User: The target is an ABM domain-containing protein from Roseobacteraceae: MKDIVAKTEPITIVVQFQTKPGQQDHAKEVVNRILRDVLAEEGNVNVQMFQDPDDPTKFLFIETFVSKAAETAHTQTPHMQRFYQEIAEPLDGESTLAYWRPYGLFEGAGARTVDFDLPN

The starting binder is a nanobody: EVQLVESGGGLVQAGGSLRLSCAASGFTVGFSEVTWYRQAPGKEREWVAAIGYIRILNYADSVKGRFTISRDNSKNTVYLQMNSLKPEDTAVYYCNVELVDAGGELVDYWGQGTQVTVSS

Predicted structure:
């Protein structure tokens, strides 16, 4: 990672990966097993998860942490290390990660009709 | 204890190839982002390439298409295959990992570096 990232400021990672054909539900299960633990991490601000509407094997995750140290600690947790081992099977090809500086995060004032339940 | 040891540098003619190794101990390369940097005399350290968990790969524009980063998890080692070398690639090459230590502090770990010299 480049030395120009401020280590105490909030940071957002944008991660894209792709699964083997037919393995997208397997990958979702692997993610579901760790999502509650990720959200419970002291330094986690939020997690947004996306699937390409035209190619169900393509995924985009946007995750914000209170600091680079929090993001790095996240990668060192037992639940993330378990995730790295389990995701290896459904994962296909290369993934990307980019670092962004969050400059705003806001909720709309309108009625919200889209809800997602945390997995069991 | 976290350690990184680079090897594989040397003197090579322009257009030639070298393969650098970064042998790691005290952490698992497959669960981390390991980065190659380089520094030419009188210049600032320059980011070159990184390999992260879930096969995240990133390259500096100046080396894309010529350098390939990879890893062998069984040997806990990261490689940098450098092809079509140019005199501008002459530098000391370092590998780096950034981890949170036992005290919760974000720490960069560096190897000693390996010299690459490309003659015209």

Where does it sit?

Advisor: Numbering is sequential along each chain, with no antibody scheme. CDR1 meets the target helix around Tyr84, CDR2 pairs with the strand at Ser95, and CDR3 covers Lys7 and the helix from Lys68 to Gln76. All structures, gains, losses and ties here are computed estimates, not measurements.

User: What is the expected outcome of changing the binder's tyrosine 53 to lysine and leucine 57 to glutamate?

Advisor: Probably greatly diminished binding. Tyr53 rests against target Thr75 and Tyr84, while Leu57 touches target Glu94 and pairs with Ser95's backbone. The mutant has no reliable pose. Glutamate may repel Glu94, but neither replacement can be blamed alone.

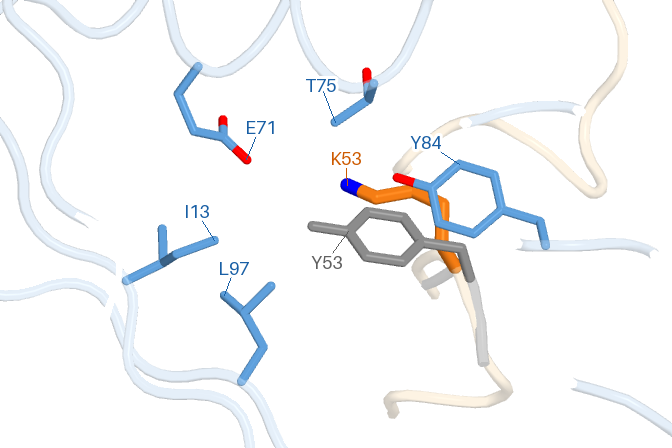
Tyrosine 53 to lysine near target Thr75 and Tyr84, with the old side chain gray, the new orange and target residues blue. In every panel, a dashed line is a polar contact in that particular model; some don't hold up in repeat predictions, and the text doesn't count them.

User: If the parent sequence acquires asparagine 58 to leucine and leucine 106 to tyrosine, which way would binding move?

Advisor: Sharply downward, the predictions say, with no dependable placement. Asn58 only grazes target Leu97, whereas Leu106 nestles among target Lys7, Lys68, Ala69 and Thr72, where a ring may be too bulky.

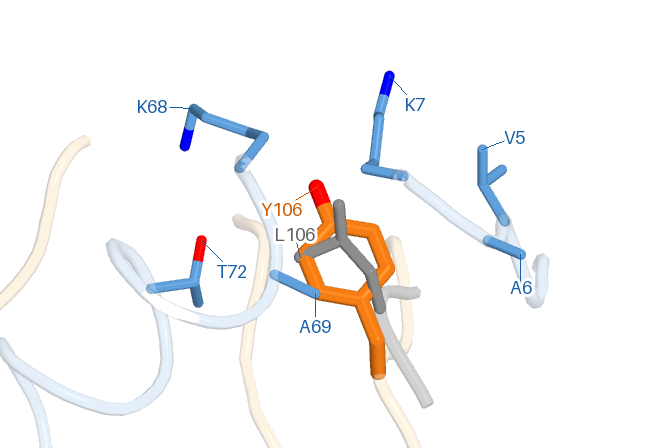
Leucine 106 to tyrosine near target Lys7, Lys68, Ala69 and Thr72.

User: Do phenylalanine 31 to tyrosine and isoleucine 54 to leucine tend to improve or spoil binding?

Advisor: They improve predicted binding, and both enter the parent sequence. Tyr31 keeps the packing against target Gln81, Tyr84 and Gln85 and adds a hydrogen bond to Gln85. Leu54 retains the backbone bond to target Ser95 and reaches hydrophobic Phe83 and Leu91. Either replacement could be responsible.

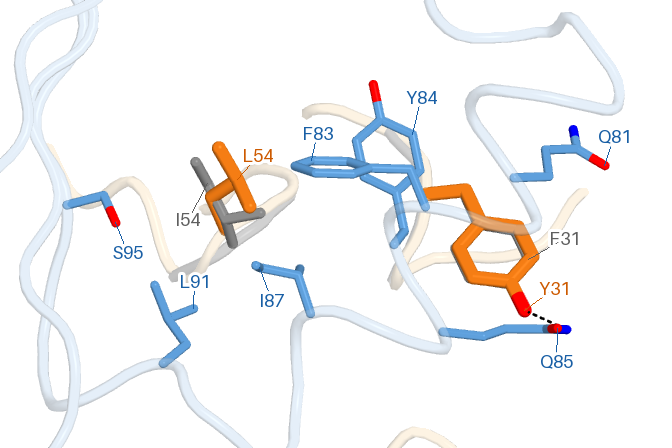
Phenylalanine 31 to tyrosine and isoleucine 54 to leucine near target Phe83, Gln85 and Leu91.

User: What should follow from leucine 54 to valine with glutamate 98 to isoleucine?

Advisor: Much weaker binding is expected. Leu54 contacts target Phe83 and Leu91, and Glu98 forms salt bridges with target Lys7 and Lys68. The mutant shortens one side chain and removes the other's charge, but its pose is too uncertain to interpret.

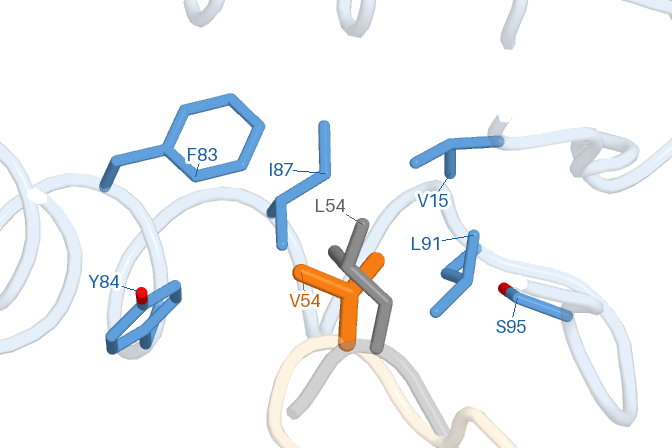
Leucine 54 to valine near target Phe83 and Leu91.

User: Where would glycine 30 to phenylalanine move binding?

Advisor: Upward in the predictions, so it is kept. Glycine makes no lasting contact, while the ring lies against target Tyr84 and Gln85, plausibly burying more helix surface. Binder Glu33 gains a hydrogen bond to target Tyr99, and binder Arg55 switches one from the target backbone at Gly93 to Ala88.

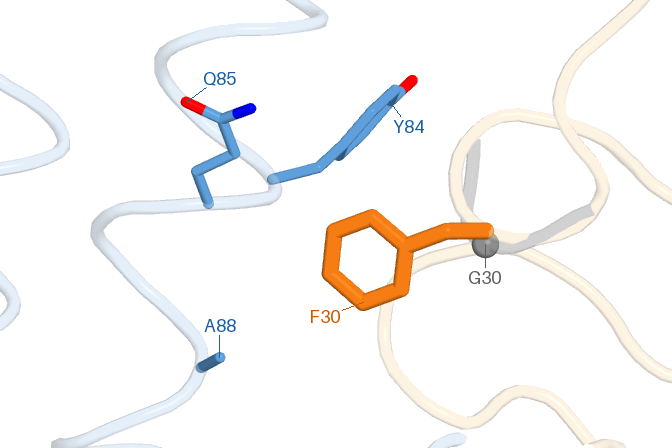
Glycine 30 to phenylalanine near target Tyr84, Gln85 and Ala88.

User: Does aspartate 108 to leucine help or harm?

Advisor: Seemingly neither: predicted binding is about level, and the parent sequence stays. A salt bridge to target Lys7 gives way to a backbone bond with Asp3 and packing against Val5. CDR2 meanwhile loses contacts with target Phe83, Ser95 and Thr96, so gains and losses may cancel.

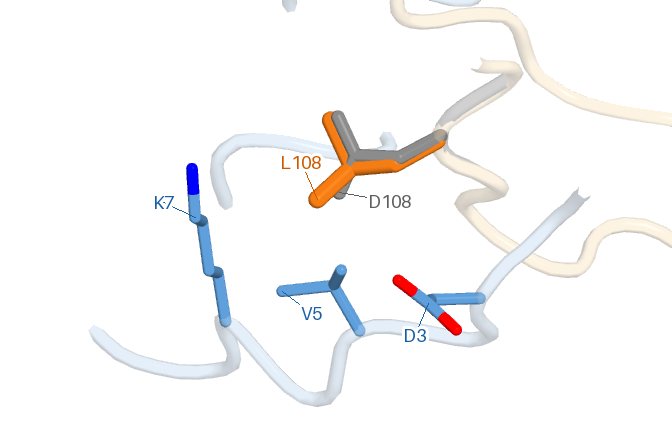
Aspartate 108 to leucine near target Asp3, Val5 and Lys7.

User: What is expected from leucine 106 to aspartate?

Advisor: Greatly diminished binding is predicted, without a trustworthy pose. Target Lys7 and Lys68 might seem to invite an acid, but lysines also have long hydrocarbon stems. Leucine probably supplies a nonpolar fit against these, Ala69 and Thr72 that aspartate cannot.

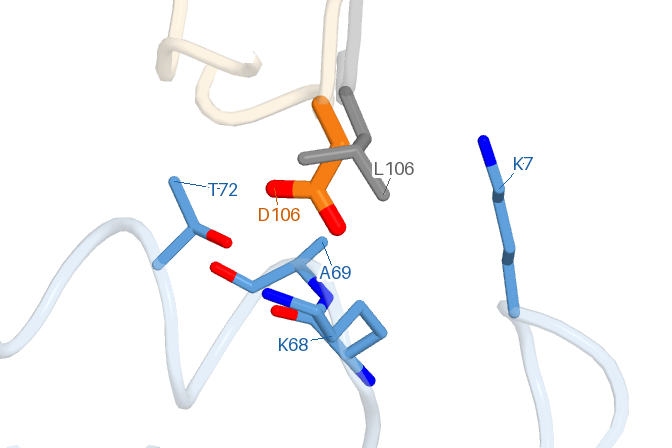
Leucine 106 to aspartate, laid onto the parent's pose, near target Lys7, Lys68, Ala69 and Thr72.

User: Suppose the parent sequence takes phenylalanine 30 to threonine. Which way does binding go?

Advisor: Downward, as modelled. Threonine fails to hold the ring's contacts with target Tyr84 and Gln85. Like glycine, it seems too small to reach the helix.

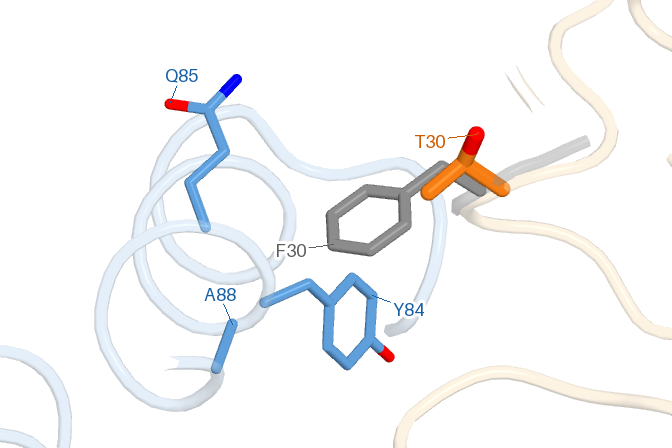
Phenylalanine 30 to threonine near target Tyr84 and Gln85.

User: Does tyrosine 31 to valine improve or spoil binding?

Advisor: It is predicted to spoil it. Valine still touches target Gln81 and Tyr84 but loses both packing and hydrogen bonding with Gln85. The bonds from binder Glu33 to target Tyr99 and binder Leu57 to target Ser95 also disappear.

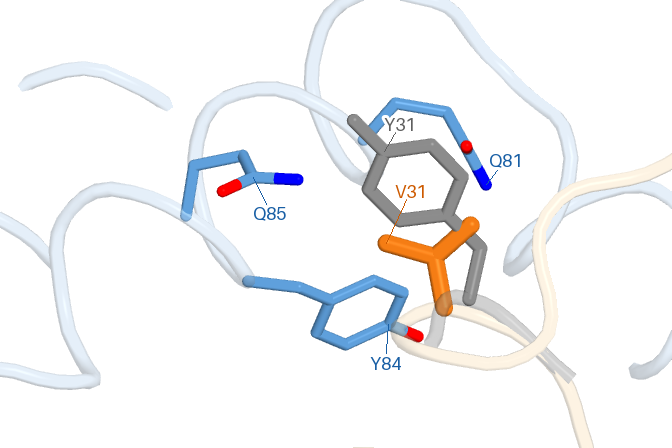
Tyrosine 31 to valine near target Gln81, Tyr84 and Gln85.

User: What is the outlook for isoleucine 56 to leucine with leucine 99 to glutamine?

Advisor: Much poorer predicted binding. Ile56 spans target Ser95, Thr96 and Leu97, whereas leucine keeps only Leu97. Binder Leu57 loses its backbone bond to Ser95, although binder Tyr53 gains contact with Leu97. Either residue at 99 merely brushes target Thr72 and Gln76. A loosened strand pairing is plausible, but this mutant cannot separate the replacements.

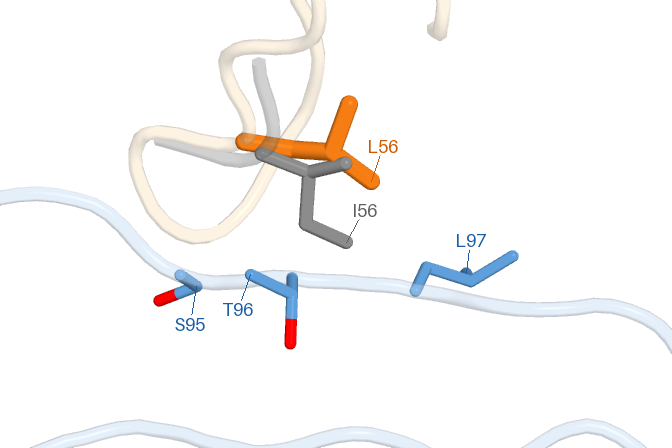
Isoleucine 56 to leucine near target Ser95, Thr96 and Leu97.

User: With glycine 52 to leucine, which direction would binding take?

Advisor: Upward, by computation, and Leu52 joins the parent sequence. Glycine has no stable contact and leucine only skims target Leu97 and Tyr99. Binder Tyr53 gains packing against Leu97, and Arg55 regains its bond to target Gly93. However, binder Leu54, Leu57 and Glu98 lose their links to target Phe83, Ser95 and Lys68, respectively. The contacts do not clearly explain the gain.

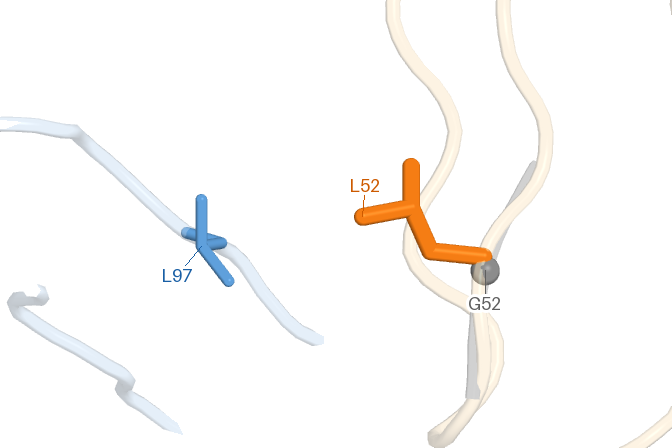
Glycine 52 to leucine near target Leu97.

User: Does tyrosine 31 to leucine tend to help or hurt?

Advisor: It hurts modelled binding. Like valine, leucine keeps target Gln81 and Tyr84 but gives up Gln85, suggesting that hydrophobicity cannot substitute for a ring's reach.

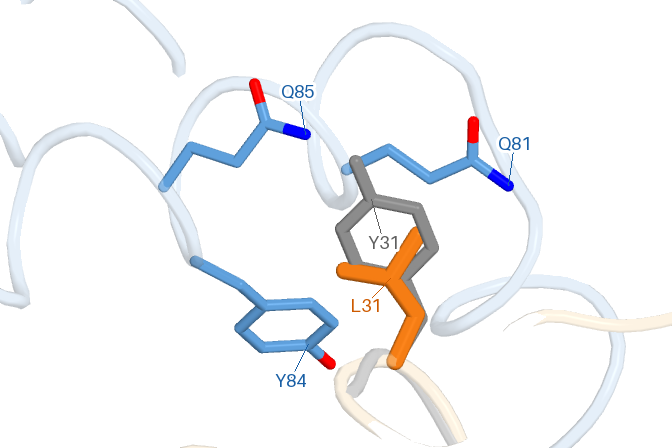
Tyrosine 31 to leucine near target Gln81, Tyr84 and Gln85.

User: What is expected of leucine 54 to valine alone?

Advisor: A large predicted loss. Leucine touches target Tyr84 and bonds through its backbone to Ser95. Valine adds Ile87, Ala88 and Leu91 but lacks that bond. Binder Tyr53 also loses target Glu71 and Leu97, though Glu98 recovers its bridge to target Lys68. A short, branched side chain may reach the helix only by displacing the loop.

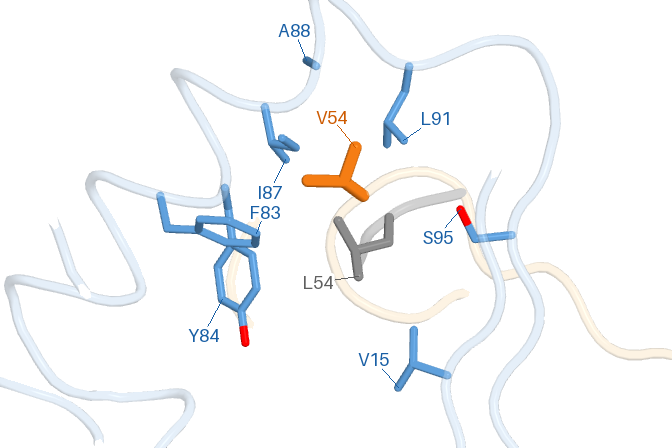
Leucine 54 to valine near target Tyr84, Ile87, Leu91 and Ser95.

User: If the parent sequence acquires tyrosine 31 to phenylalanine, where does binding move?

Advisor: Probably nowhere; the prediction stays about flat, and Tyr31 remains. Phenylalanine preserves packing with target Gln81, Tyr84 and Gln85 without the hydrogen bond. The ring apparently matters more than the hydroxyl, which hints that Leu54 drove the earlier paired gain.

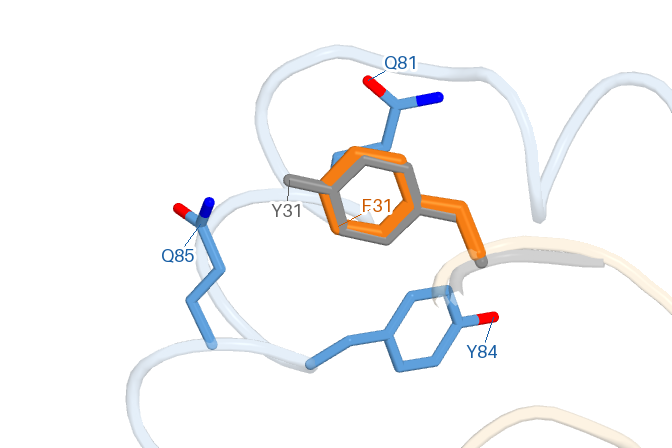
Tyrosine 31 to phenylalanine near target Gln81, Tyr84 and Gln85.

User: Do tyrosine 53 to proline and leucine 54 to methionine improve or spoil binding?

Advisor: They are predicted to improve it, and both are kept. Proline retains target Tyr84 but surrenders Thr75, Leu97 and a hydrogen bond to Glu71. Methionine keeps Tyr84 and the Ser95 backbone bond while adding target Phe17, Phe83, Ile87 and Leu91. Its flexible chain may fill this hydrophobic pocket while proline stiffens the loop, though their separate contributions are unknown.

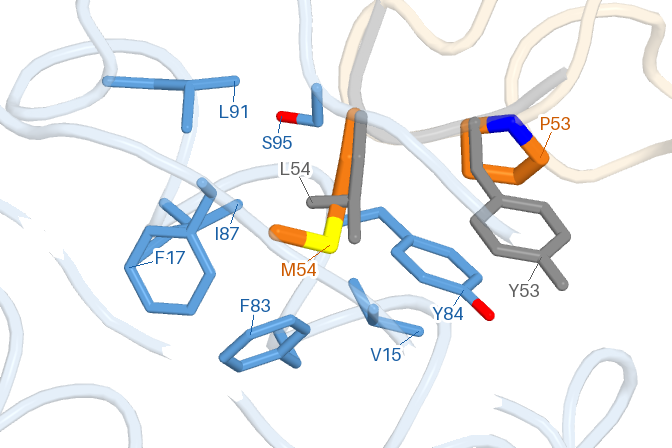
Tyrosine 53 to proline and leucine 54 to methionine near target Phe17, Phe83, Tyr84 and Leu91.

User: What outcome is expected for isoleucine 56 to proline?

Advisor: Far weaker predicted binding, with no settled pose. Isoleucine lies along target Ser95, Thr96 and Leu97. Proline restricts the backbone and lacks an amide hydrogen, so it probably disrupts the strand pairing.

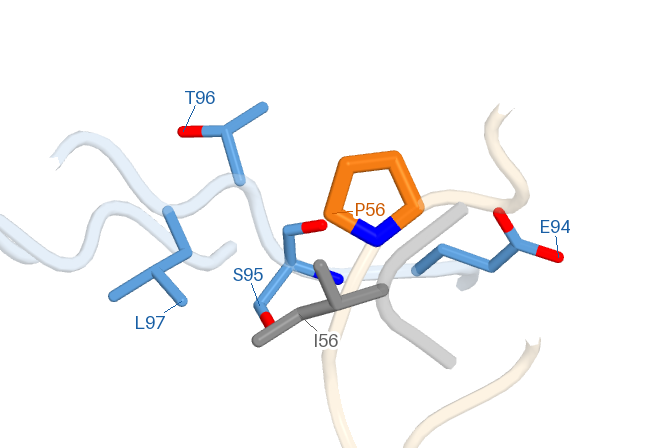
Isoleucine 56 to proline near target Ser95, Thr96 and Leu97.

User: Which design comes out best overall?

Advisor: The one carrying Phe30, Tyr31, Leu52, Pro53 and Met54, with a confidently modelled interface and far better predicted binding than the start: EVQLVESGGGLVQAGGSLRLSCAASGFTVFYSEVTWYRQAPGKEREWVAAILPMRILNYADSVKGRFTISRDNSKNTVYLQMNSLKPEDTAVYYCNVELVDAGGELVDYWGQGTQVTVSS

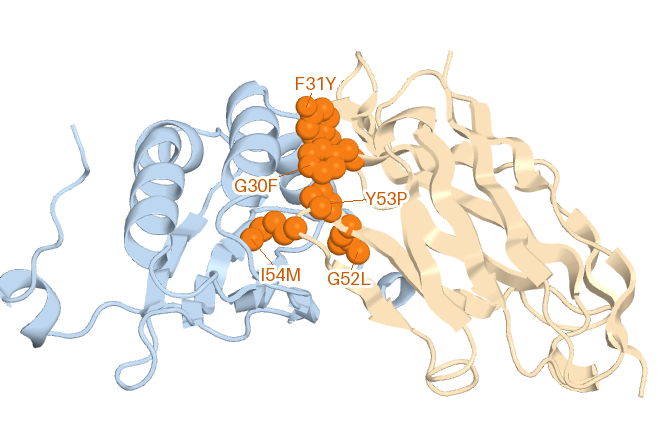
The final complex, with the target pale blue, the binder pale orange and side chains that differ from the start as orange spheres.

User: What does this target want from a binder?

Advisor: The predictions favor aromatic rings at binder positions 30 and 31 against target Tyr84 and Gln85. They favor a long, flexible hydrophobic residue at 54, alongside Pro53, reaching toward target Phe17 and Phe83, and leucine over glycine at 52. Binder Arg55 and Ile56 hold the target's Ser95 strand, while binder Val100 and Leu106 cover the helix around target Ala69 and Thr72.

They disfavor small residues at 30, valine or leucine at 31, valine at 54, proline at 56 and aspartate at 106. Adding charges at 53 and 57 or removing the charge at 98 also looks risky, though that evidence comes only from paired replacements.